Mutating a nanobody against a Bacillales phage protein

The target is a phage protein from Bacillales, possibly a single domain of it: MAVAELIGGLLEGILMSFPSKKNRTINNKFRLLRKESWYKEKYSALIQMNHSVRGFVEQTEIENILKDPEATKKFQIEFEKVLKKEDL

The starting nanobody, numbered sequentially along its chain like the target, is: QVQLVESGGGLVQAGGSLRLSCVVSGSAFNIYRMGWYRQAPGKQRELVAAISSSGRTSYVDSVKGRFTISKDNAKKTVYLQMNSLKPEDTADYFCNLFYRDGGLRLVWGQGTQVTVSS

Predicted starting complex, target first:
């Protein structure tokens, strides 16, 4: 949990020293995706640097999606649409 | 915020019927699927029935012919009509909603208990 709301004006200094909660969340979601064979066999790590790809993954309930086969198939379809829009 | 509220559970004798309701509150656009799942004590949560945005339905084999999923888009409600109930249908029943809002969202209700006595 970020404690920025409790510290006031010192927040920027503390958060600059640690990965943000947002980045840790996104990175953790990509770590989960990379454990899936359909993901790691098809996608390079370079797509994980793309702003739109990171935004889509951040806003997706990856943890819950990967536990549901039908939802996983839909994620694959929607993820490909994001990649196509970004020419990746 | 999107919230799901289930109702209609209770105690019923074997052979009886119940109708579960799940009301969607909040703004949920681009809905792909609504579903009913159940979880009996000591068991994993399992899909019971699902209905797509186009109205296509699916059911687990153990409830086919006895349970019916339906929806009312105007009331933002999904229903599970449960007929010919058996003791093995006893479980906590959960509604879920799968939709897109930026990313993909999967939201659960708090559940409603169904107990079927012999």
């Amino acid at each position: 949990m970020a404690v920025a709301e409790l510290i006031g004006g010192l927040l920027e200094g503390i958060l600059m020293s640690f990965p943000s909660k947002k980045n840790r969340t996104i990175n953790n979601k990509f770590r989960l995706l990379r454990k899936e064979s359909w993901y790691k066999e098809k996608y390079s790590a370079l797509i994980q640097m793309n702003h739109s790809v990171r935004g889509f993954v951040e806003q997706t309930e990856i943890e819950n999606i990967l536990k549901d086969p039908e939802a996983t198939k839909k994620f694959q379809i929607e993820f490909e649409k994001v990649l196509k829009k970004e020419d990746l | 915020q999107v919230q799901l509220v289930e109702s209609g559970g209770g105690l019923v004798q074997a052979g009886g019927s119940l109708r579960l309701s799940c009301v969607v509150s909040g703004s949920a656009f681009n809905i792909y699927r609504m579903g009913w799942y159940r979880q009996a004590p000591g068991k994993q949560r399992e899909l019971v029935a699902a209905i797509s945005s186009s109205g296509r339905t699916s059911y687990v084999d153990s409830v086919k012919g006895r349970f019916t999923i339906s929806k009312d888009n105007a009331k933002k409600t999904v229903y599970l009509q449960m007929n010919s109930l058996k003791p093995e249908d006893t479980a906590d029943y959960f509604c879920n909603l799968f939709y897109r809002d930026g990313g993909l969202r999967l939201v659960w209700g708090q559940g409603t208990q169904v107990t079927v006595s012999s």

All structures and binding changes described here are computed predictions, not experimental observations.

1. The first design changes the nanobody's tyrosine 32 to aspartate and glycine 102 to leucine. Tyr32, in CDR1, packs against the target's Lys74, while Gly102, in CDR3, only grazes target Phe56 and Gln59. The predicted effect is strongly negative, and no reliable binding pose emerges. Lost aromatic packing or a stiffer CDR3 could be responsible. The starting nanobody remains the current lead.

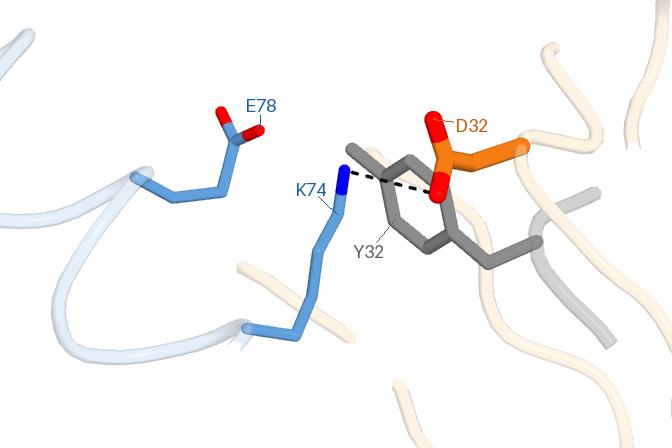
Tyrosine 32 to aspartate near target Lys74 and Glu78, with the old side chain gray, the new one orange and target residues blue. These views use one predicted model apiece and draw its polar contacts as dashes; the text counts only contacts that most of the models share.

2. Two CDR3 mutations take phenylalanine 98 to tyrosine and leucine 104 to asparagine. Phe98 rests on target Ile65, Ala71 and Lys74. Leu104 packs against target Thr60 and Phe75, and its backbone hydrogen-bonds to Thr60 and Glu61. The modelled interface deteriorates sharply, leaving the nanobody's position uncertain. Both mutations bring polar groups to largely nonpolar contacts, where burying them is probably costly.

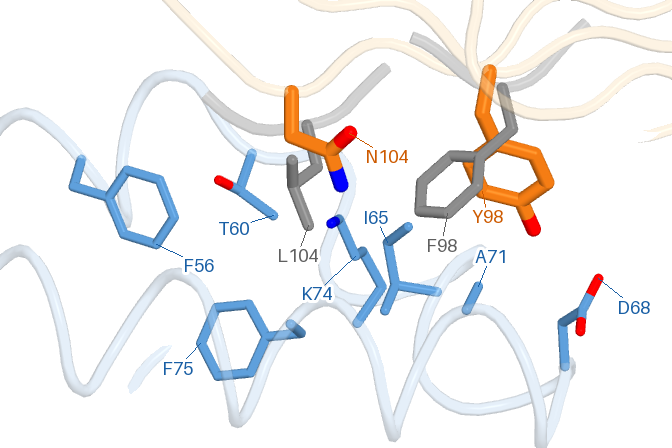
Phenylalanine 98 to tyrosine and leucine 104 to asparagine, overlaid on the lead's pose, near target Ile65, Ala71 and Phe75.

3. Next, arginine 33 goes to histidine and glycine 102 to serine. Arg33, in CDR1, forms salt bridges with target Asp68 and Glu70, while Gly102 makes little contact. This design is predicted to bind far worse and has no dependable pose. Histidine, shorter and mostly uncharged, seems a poor partner for that acidic pair, though the serine may contribute.

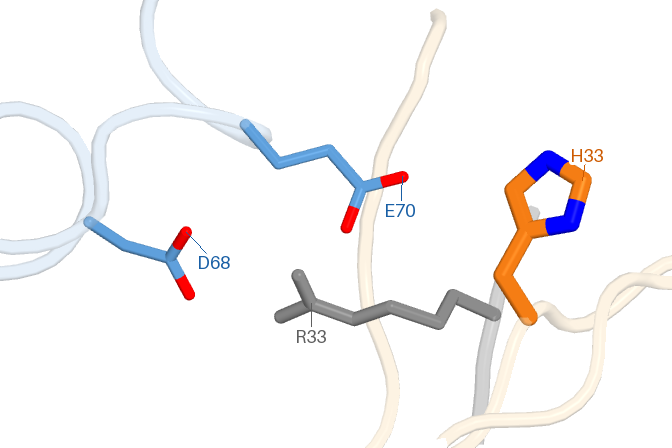
Arginine 33 to histidine, overlaid on the lead's pose, beside target Asp68 and Glu70.

4. This design changes tyrosine 32 to glutamine and arginine 105 to leucine. Tyr32 lies against target Lys74, and Arg105, in CDR3, hydrogen-bonds to the backbone of target Gln59. A large predicted loss follows, with no trustworthy placement. The cause may be the missing ring, a greasy side chain in polar surroundings, or both.

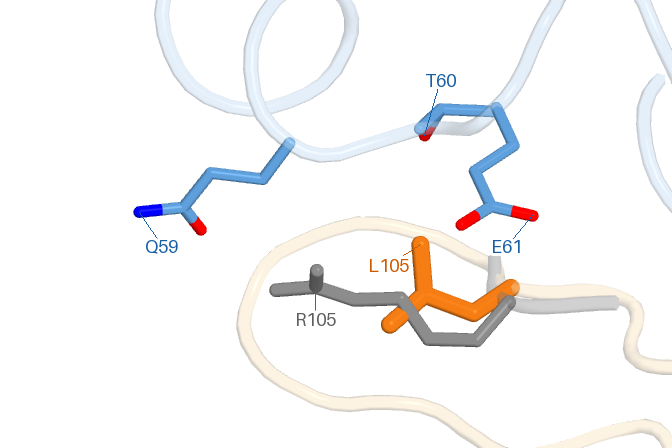
Arginine 105 to leucine beside target Gln59, Thr60 and Glu61.

5. Here arginine 33 goes to threonine and aspartate 101 to glycine. Arg33 pairs with target Asp68 and Glu70, whereas Asp101, in CDR3, just brushes target Gln59. The predicted effect is severely negative, and the complex is poorly defined. Threonine cannot form salt bridges, a plausible cause, but the glycine could also loosen the loop.

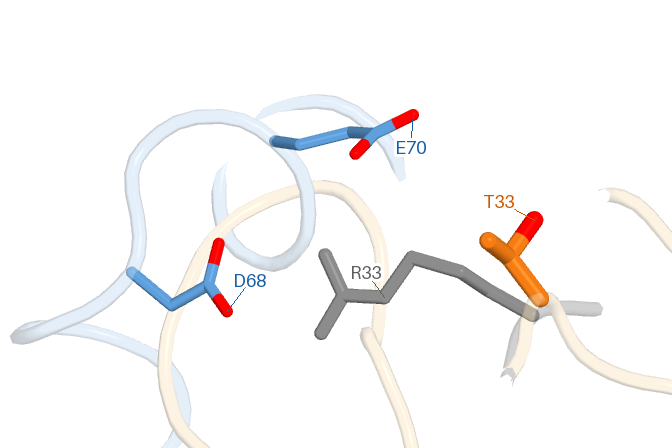
Arginine 33 to threonine, overlaid on the lead's pose, near target Asp68 and Glu70.

6. Glycine 102 to valine is combined with arginine 105 to leucine. The glycine skims target Phe56 and Gln59, and the arginine bonds to the Gln59 backbone. Again the modelled interface deteriorates greatly, without a settled pose. Branched valine may restrict a turn that glycine allows, although the leucine's share is unknown.

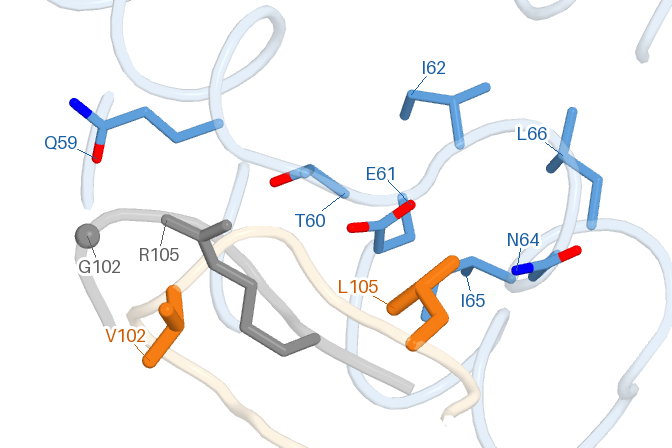
Glycine 102 to valine and arginine 105 to leucine, overlaid on the lead's pose, near target Gln59, Thr60 and Glu61.

7. Within CDR3, aspartate 101 goes to glycine and glycine 103 to arginine. Asp101 lightly touches target Gln59, to which the Gly103 backbone hydrogen-bonds. The predicted loss is large, and no convincing complex forms. Moving the glycine along the loop may alter its shape and disrupt that bond.

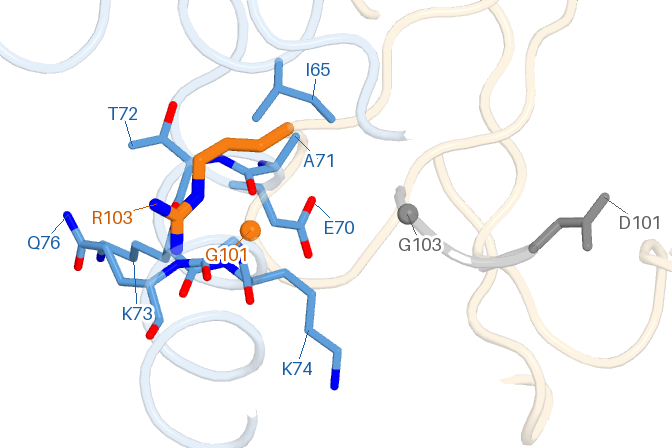
Aspartate 101 to glycine and glycine 103 to arginine, overlaid on the lead's pose, with target Ala71, Lys74 and Phe75.

8. This design takes arginine 33 to lysine and arginine 100 to tyrosine. Arg33 engages target Asp68 and Glu70, while Arg100, in CDR3, packs on target Phe56 and forms a salt bridge with Glu78. It is predicted to bind much worse, with its position unresolved. Lysine may span the acidic pair less well than arginine, and tyrosine removes the positive charge facing Glu78.

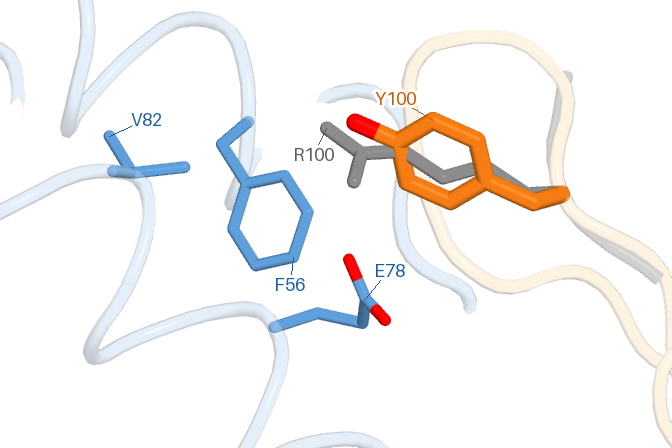
Arginine 100 to tyrosine near target Phe56, Glu78 and Val82.

9. Tyrosine 32 to histidine accompanies glycine 103 to glutamine. The tyrosine contacts target Lys74, and the glycine's backbone bonds to target Gln59. The predicted effect is heavily negative, with no credible pose. The smaller ring may pack less well, or the loop may not accommodate a side chain at 103.

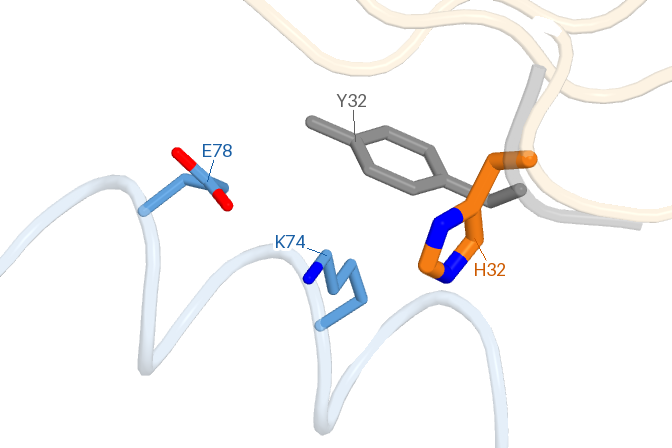
Tyrosine 32 to histidine, overlaid on the lead's pose, near target Lys74 and Glu78.

10. The mutations are phenylalanine 29 to serine and arginine 100 to lysine. Phe29, in CDR1, has no consistent target contact, while Arg100 meets target Phe56 and Glu78. The modelled interface improves, and this design becomes the current lead. Ser29 stays clear of the target. Lys100 keeps the Glu78 salt bridge but leaves Phe56, and the nanobody's Leu104 gains packing against target Lys74 and Glu78. The slimmer lysine may let CDR3 settle closer, though an indirect effect of the serine is possible.

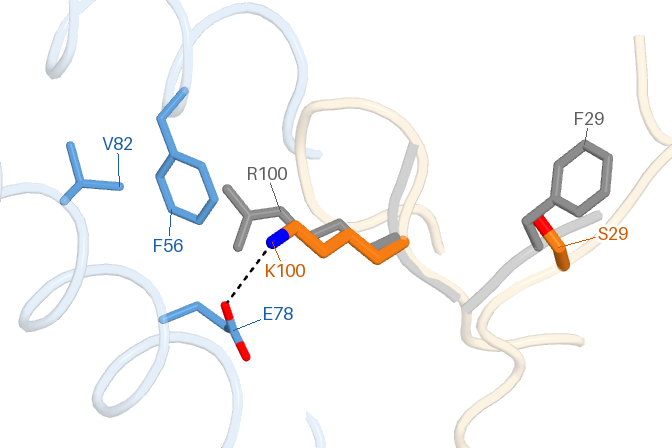
Arginine 100 to lysine and phenylalanine 29 to serine, with target Phe56, Glu78 and Val82.

11. On this new lead, serine 58 goes to arginine and arginine 105 to glycine. Ser58, in CDR2, makes no lasting contact. Arg105 bonds to the target's Gln59 backbone and now also forms a salt bridge with Glu61. The result is a predicted gain, so both mutations are carried forward. Arg58 lightly touches target Glu70, Gly105 grazes Glu61, and the nanobody's Lys100 trades its Glu78 salt bridge for packing. These contacts hardly explain the gain, though a positive charge near Glu70 or a more flexible CDR3 might help.

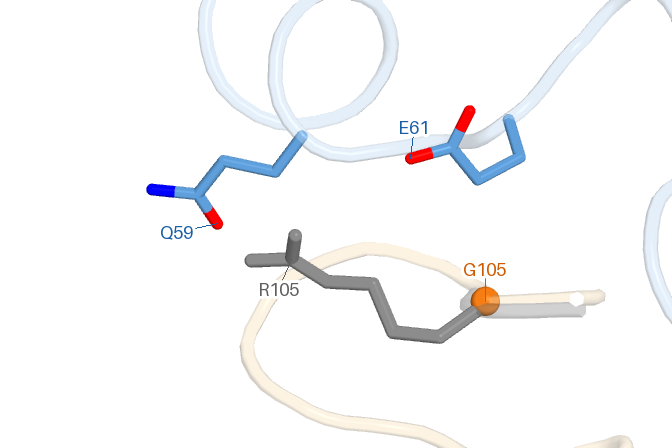
Arginine 105 to glycine beside target Gln59 and Glu61.

12. A single mutation changes phenylalanine 98 to isoleucine, replacing the ring that sits on target Ile65, Ala71 and Lys74. The nanobody is predicted to bind far worse than the current lead and cannot be placed reliably. Isoleucine is also hydrophobic, so this site probably needs the size and flat shape of phenylalanine.

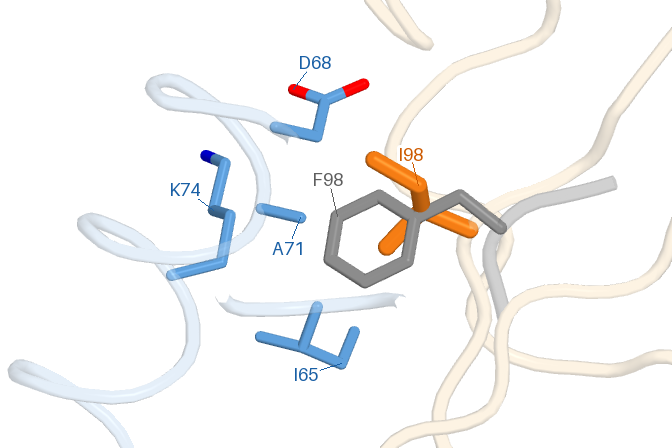
Phenylalanine 98 to isoleucine among target Ile65, Asp68, Ala71 and Lys74.

13. The next design changes glycine 105 to aspartate, where the glycine only skims target Glu61. The predicted effect is negative. Asp105 presses against Glu61, bringing like charges together. That repulsion probably outweighs the changes elsewhere, where the nanobody's Lys100 regains its salt bridge with target Glu78 and Leu104 picks up packing on target Ile65.

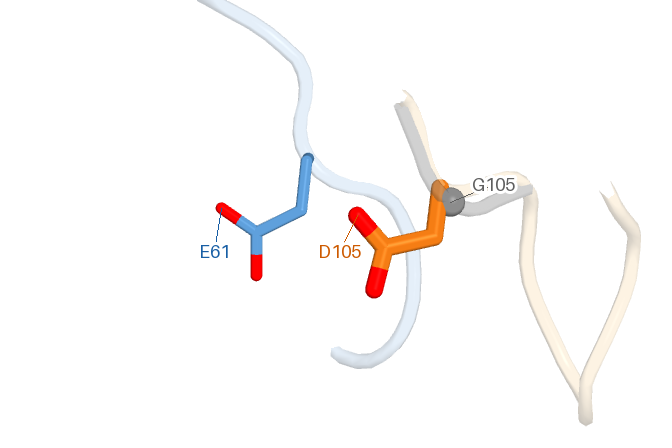
Glycine 105 to aspartate next to target Glu61.

14. Valine 107 to proline alters a CDR3 residue that only brushes target Asn64. A large predicted loss results, with no well-defined pose. So slight a contact cannot easily account for this. More likely, proline's rigid ring and missing amide hydrogen distort the neighboring backbone, including the nanobody's Leu106.

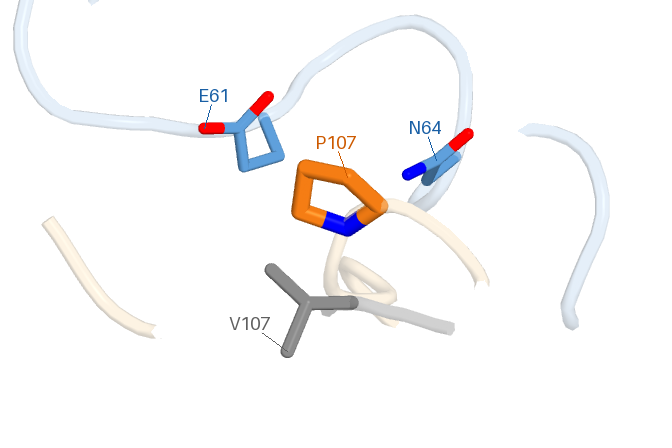
Valine 107 to proline, overlaid on the lead's pose, near target Glu61 and Asn64.

15. Tyrosine 32 to proline is paired with phenylalanine 98 to tyrosine. Both original rings touch target Lys74, and Phe98 also covers Ile65 and Ala71. The modelled interface deteriorates badly, and the docking becomes uncertain. Proline may reshape CDR1, while the added hydroxyl may not fit the site around position 98.

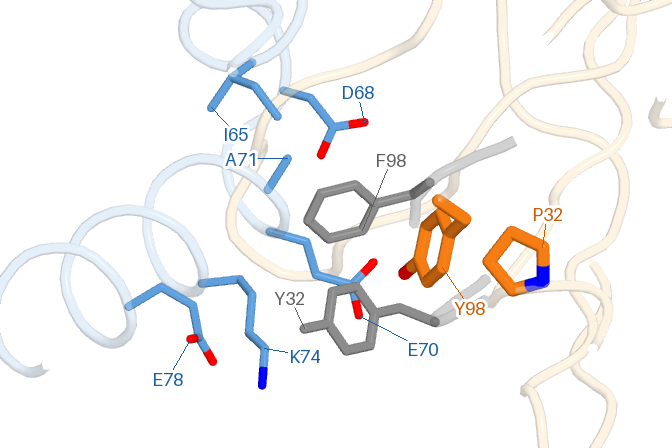
Tyrosine 32 to proline and phenylalanine 98 to tyrosine, overlaid on the lead's pose, near target Ile65, Ala71 and Lys74.

16. Here tyrosine 32 goes to arginine and arginine 58 to tryptophan. Tyr32 packs on target Lys74, and Arg58 just reaches target Glu70. The predicted effect is strongly negative, with no reliable arrangement. Arginine at 32 may repel Lys74, and tryptophan replaces the charge near Glu70 with bulk.

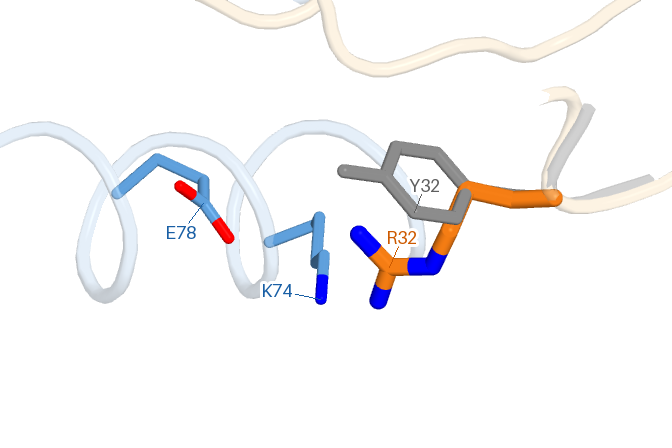
Tyrosine 32 to arginine, overlaid on the lead's pose, near target Lys74 and Glu78.

17. Serine 52 to tyrosine changes a CDR2 residue with no consistent target contact. This design is predicted to bind better and becomes the current lead. Tyr52 packs against target Glu70 and hydrogen-bonds to it, apparently bridging a gap too wide for serine.

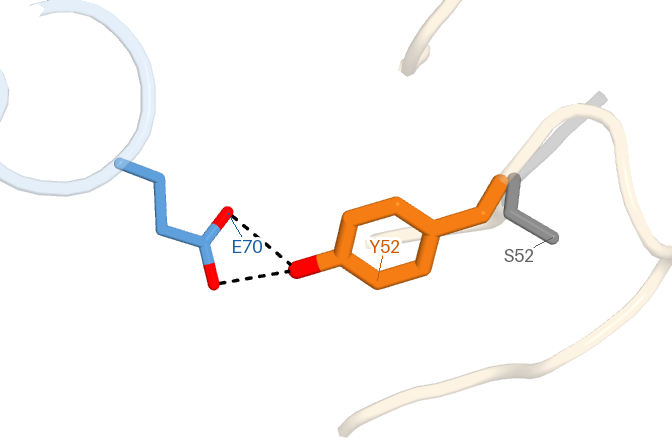
Serine 52 to tyrosine beside target Glu70.

The best design carries Ser29, Tyr52, Arg58, Lys100 and Gly105. It is predicted to bind far better than the starting nanobody, and its interface is modelled with confidence. Its sequence is: QVQLVESGGGLVQAGGSLRLSCVVSGSASNIYRMGWYRQAPGKQRELVAAIYSSGRTRYVDSVKGRFTISKDNAKKTVYLQMNSLKPEDTADYFCNLFYKDGGLGLVWGQGTQVTVSS

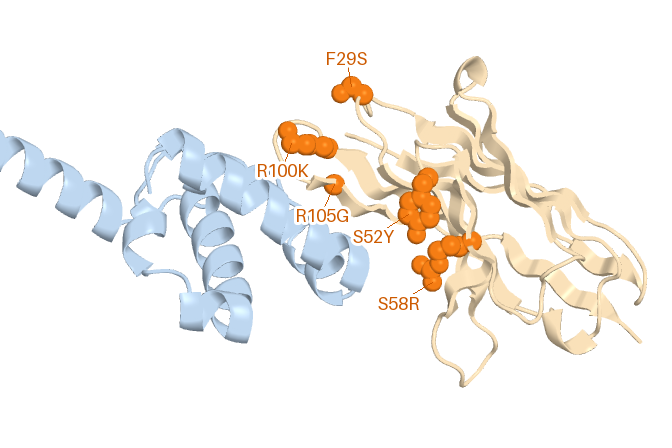
The final complex, with the target pale blue, the nanobody pale orange and side chains that differ from the start as orange spheres.

The predictions favor a binder that meets the target's acidic Asp68 and Glu70 with positive charge and hydrogen-bond donors. In the best design, Arg33 forms salt bridges with both, Arg58 now forms one with Glu70, and Tyr52 adds packing and a hydrogen bond there. The neighboring target helices favor nonpolar side chains: the nanobody's Phe98 against Ile65, Ala71 and Lys74, Leu104 against Lys74, Phe75 and Glu78, and Leu106 against Asn64, Ile65 and Asp68. Lysine suits binder position 100, lying along target Glu78. CDR3 should also keep the shape that lets the backbones of Gly103, Leu104 and Leu106 hydrogen-bond to target Gln59, Thr60, Glu61 and Asn64.

In the binder, the predictions argue most directly against isoleucine at 98, proline at 107 and a negative charge at 105, beside target Glu61. Every design replacing Tyr32, Arg33, Gly102, Gly103 or Leu104 also shows a large predicted loss. Each of those carries a second mutation, so keeping these residues is prudent, although their individual importance is untested.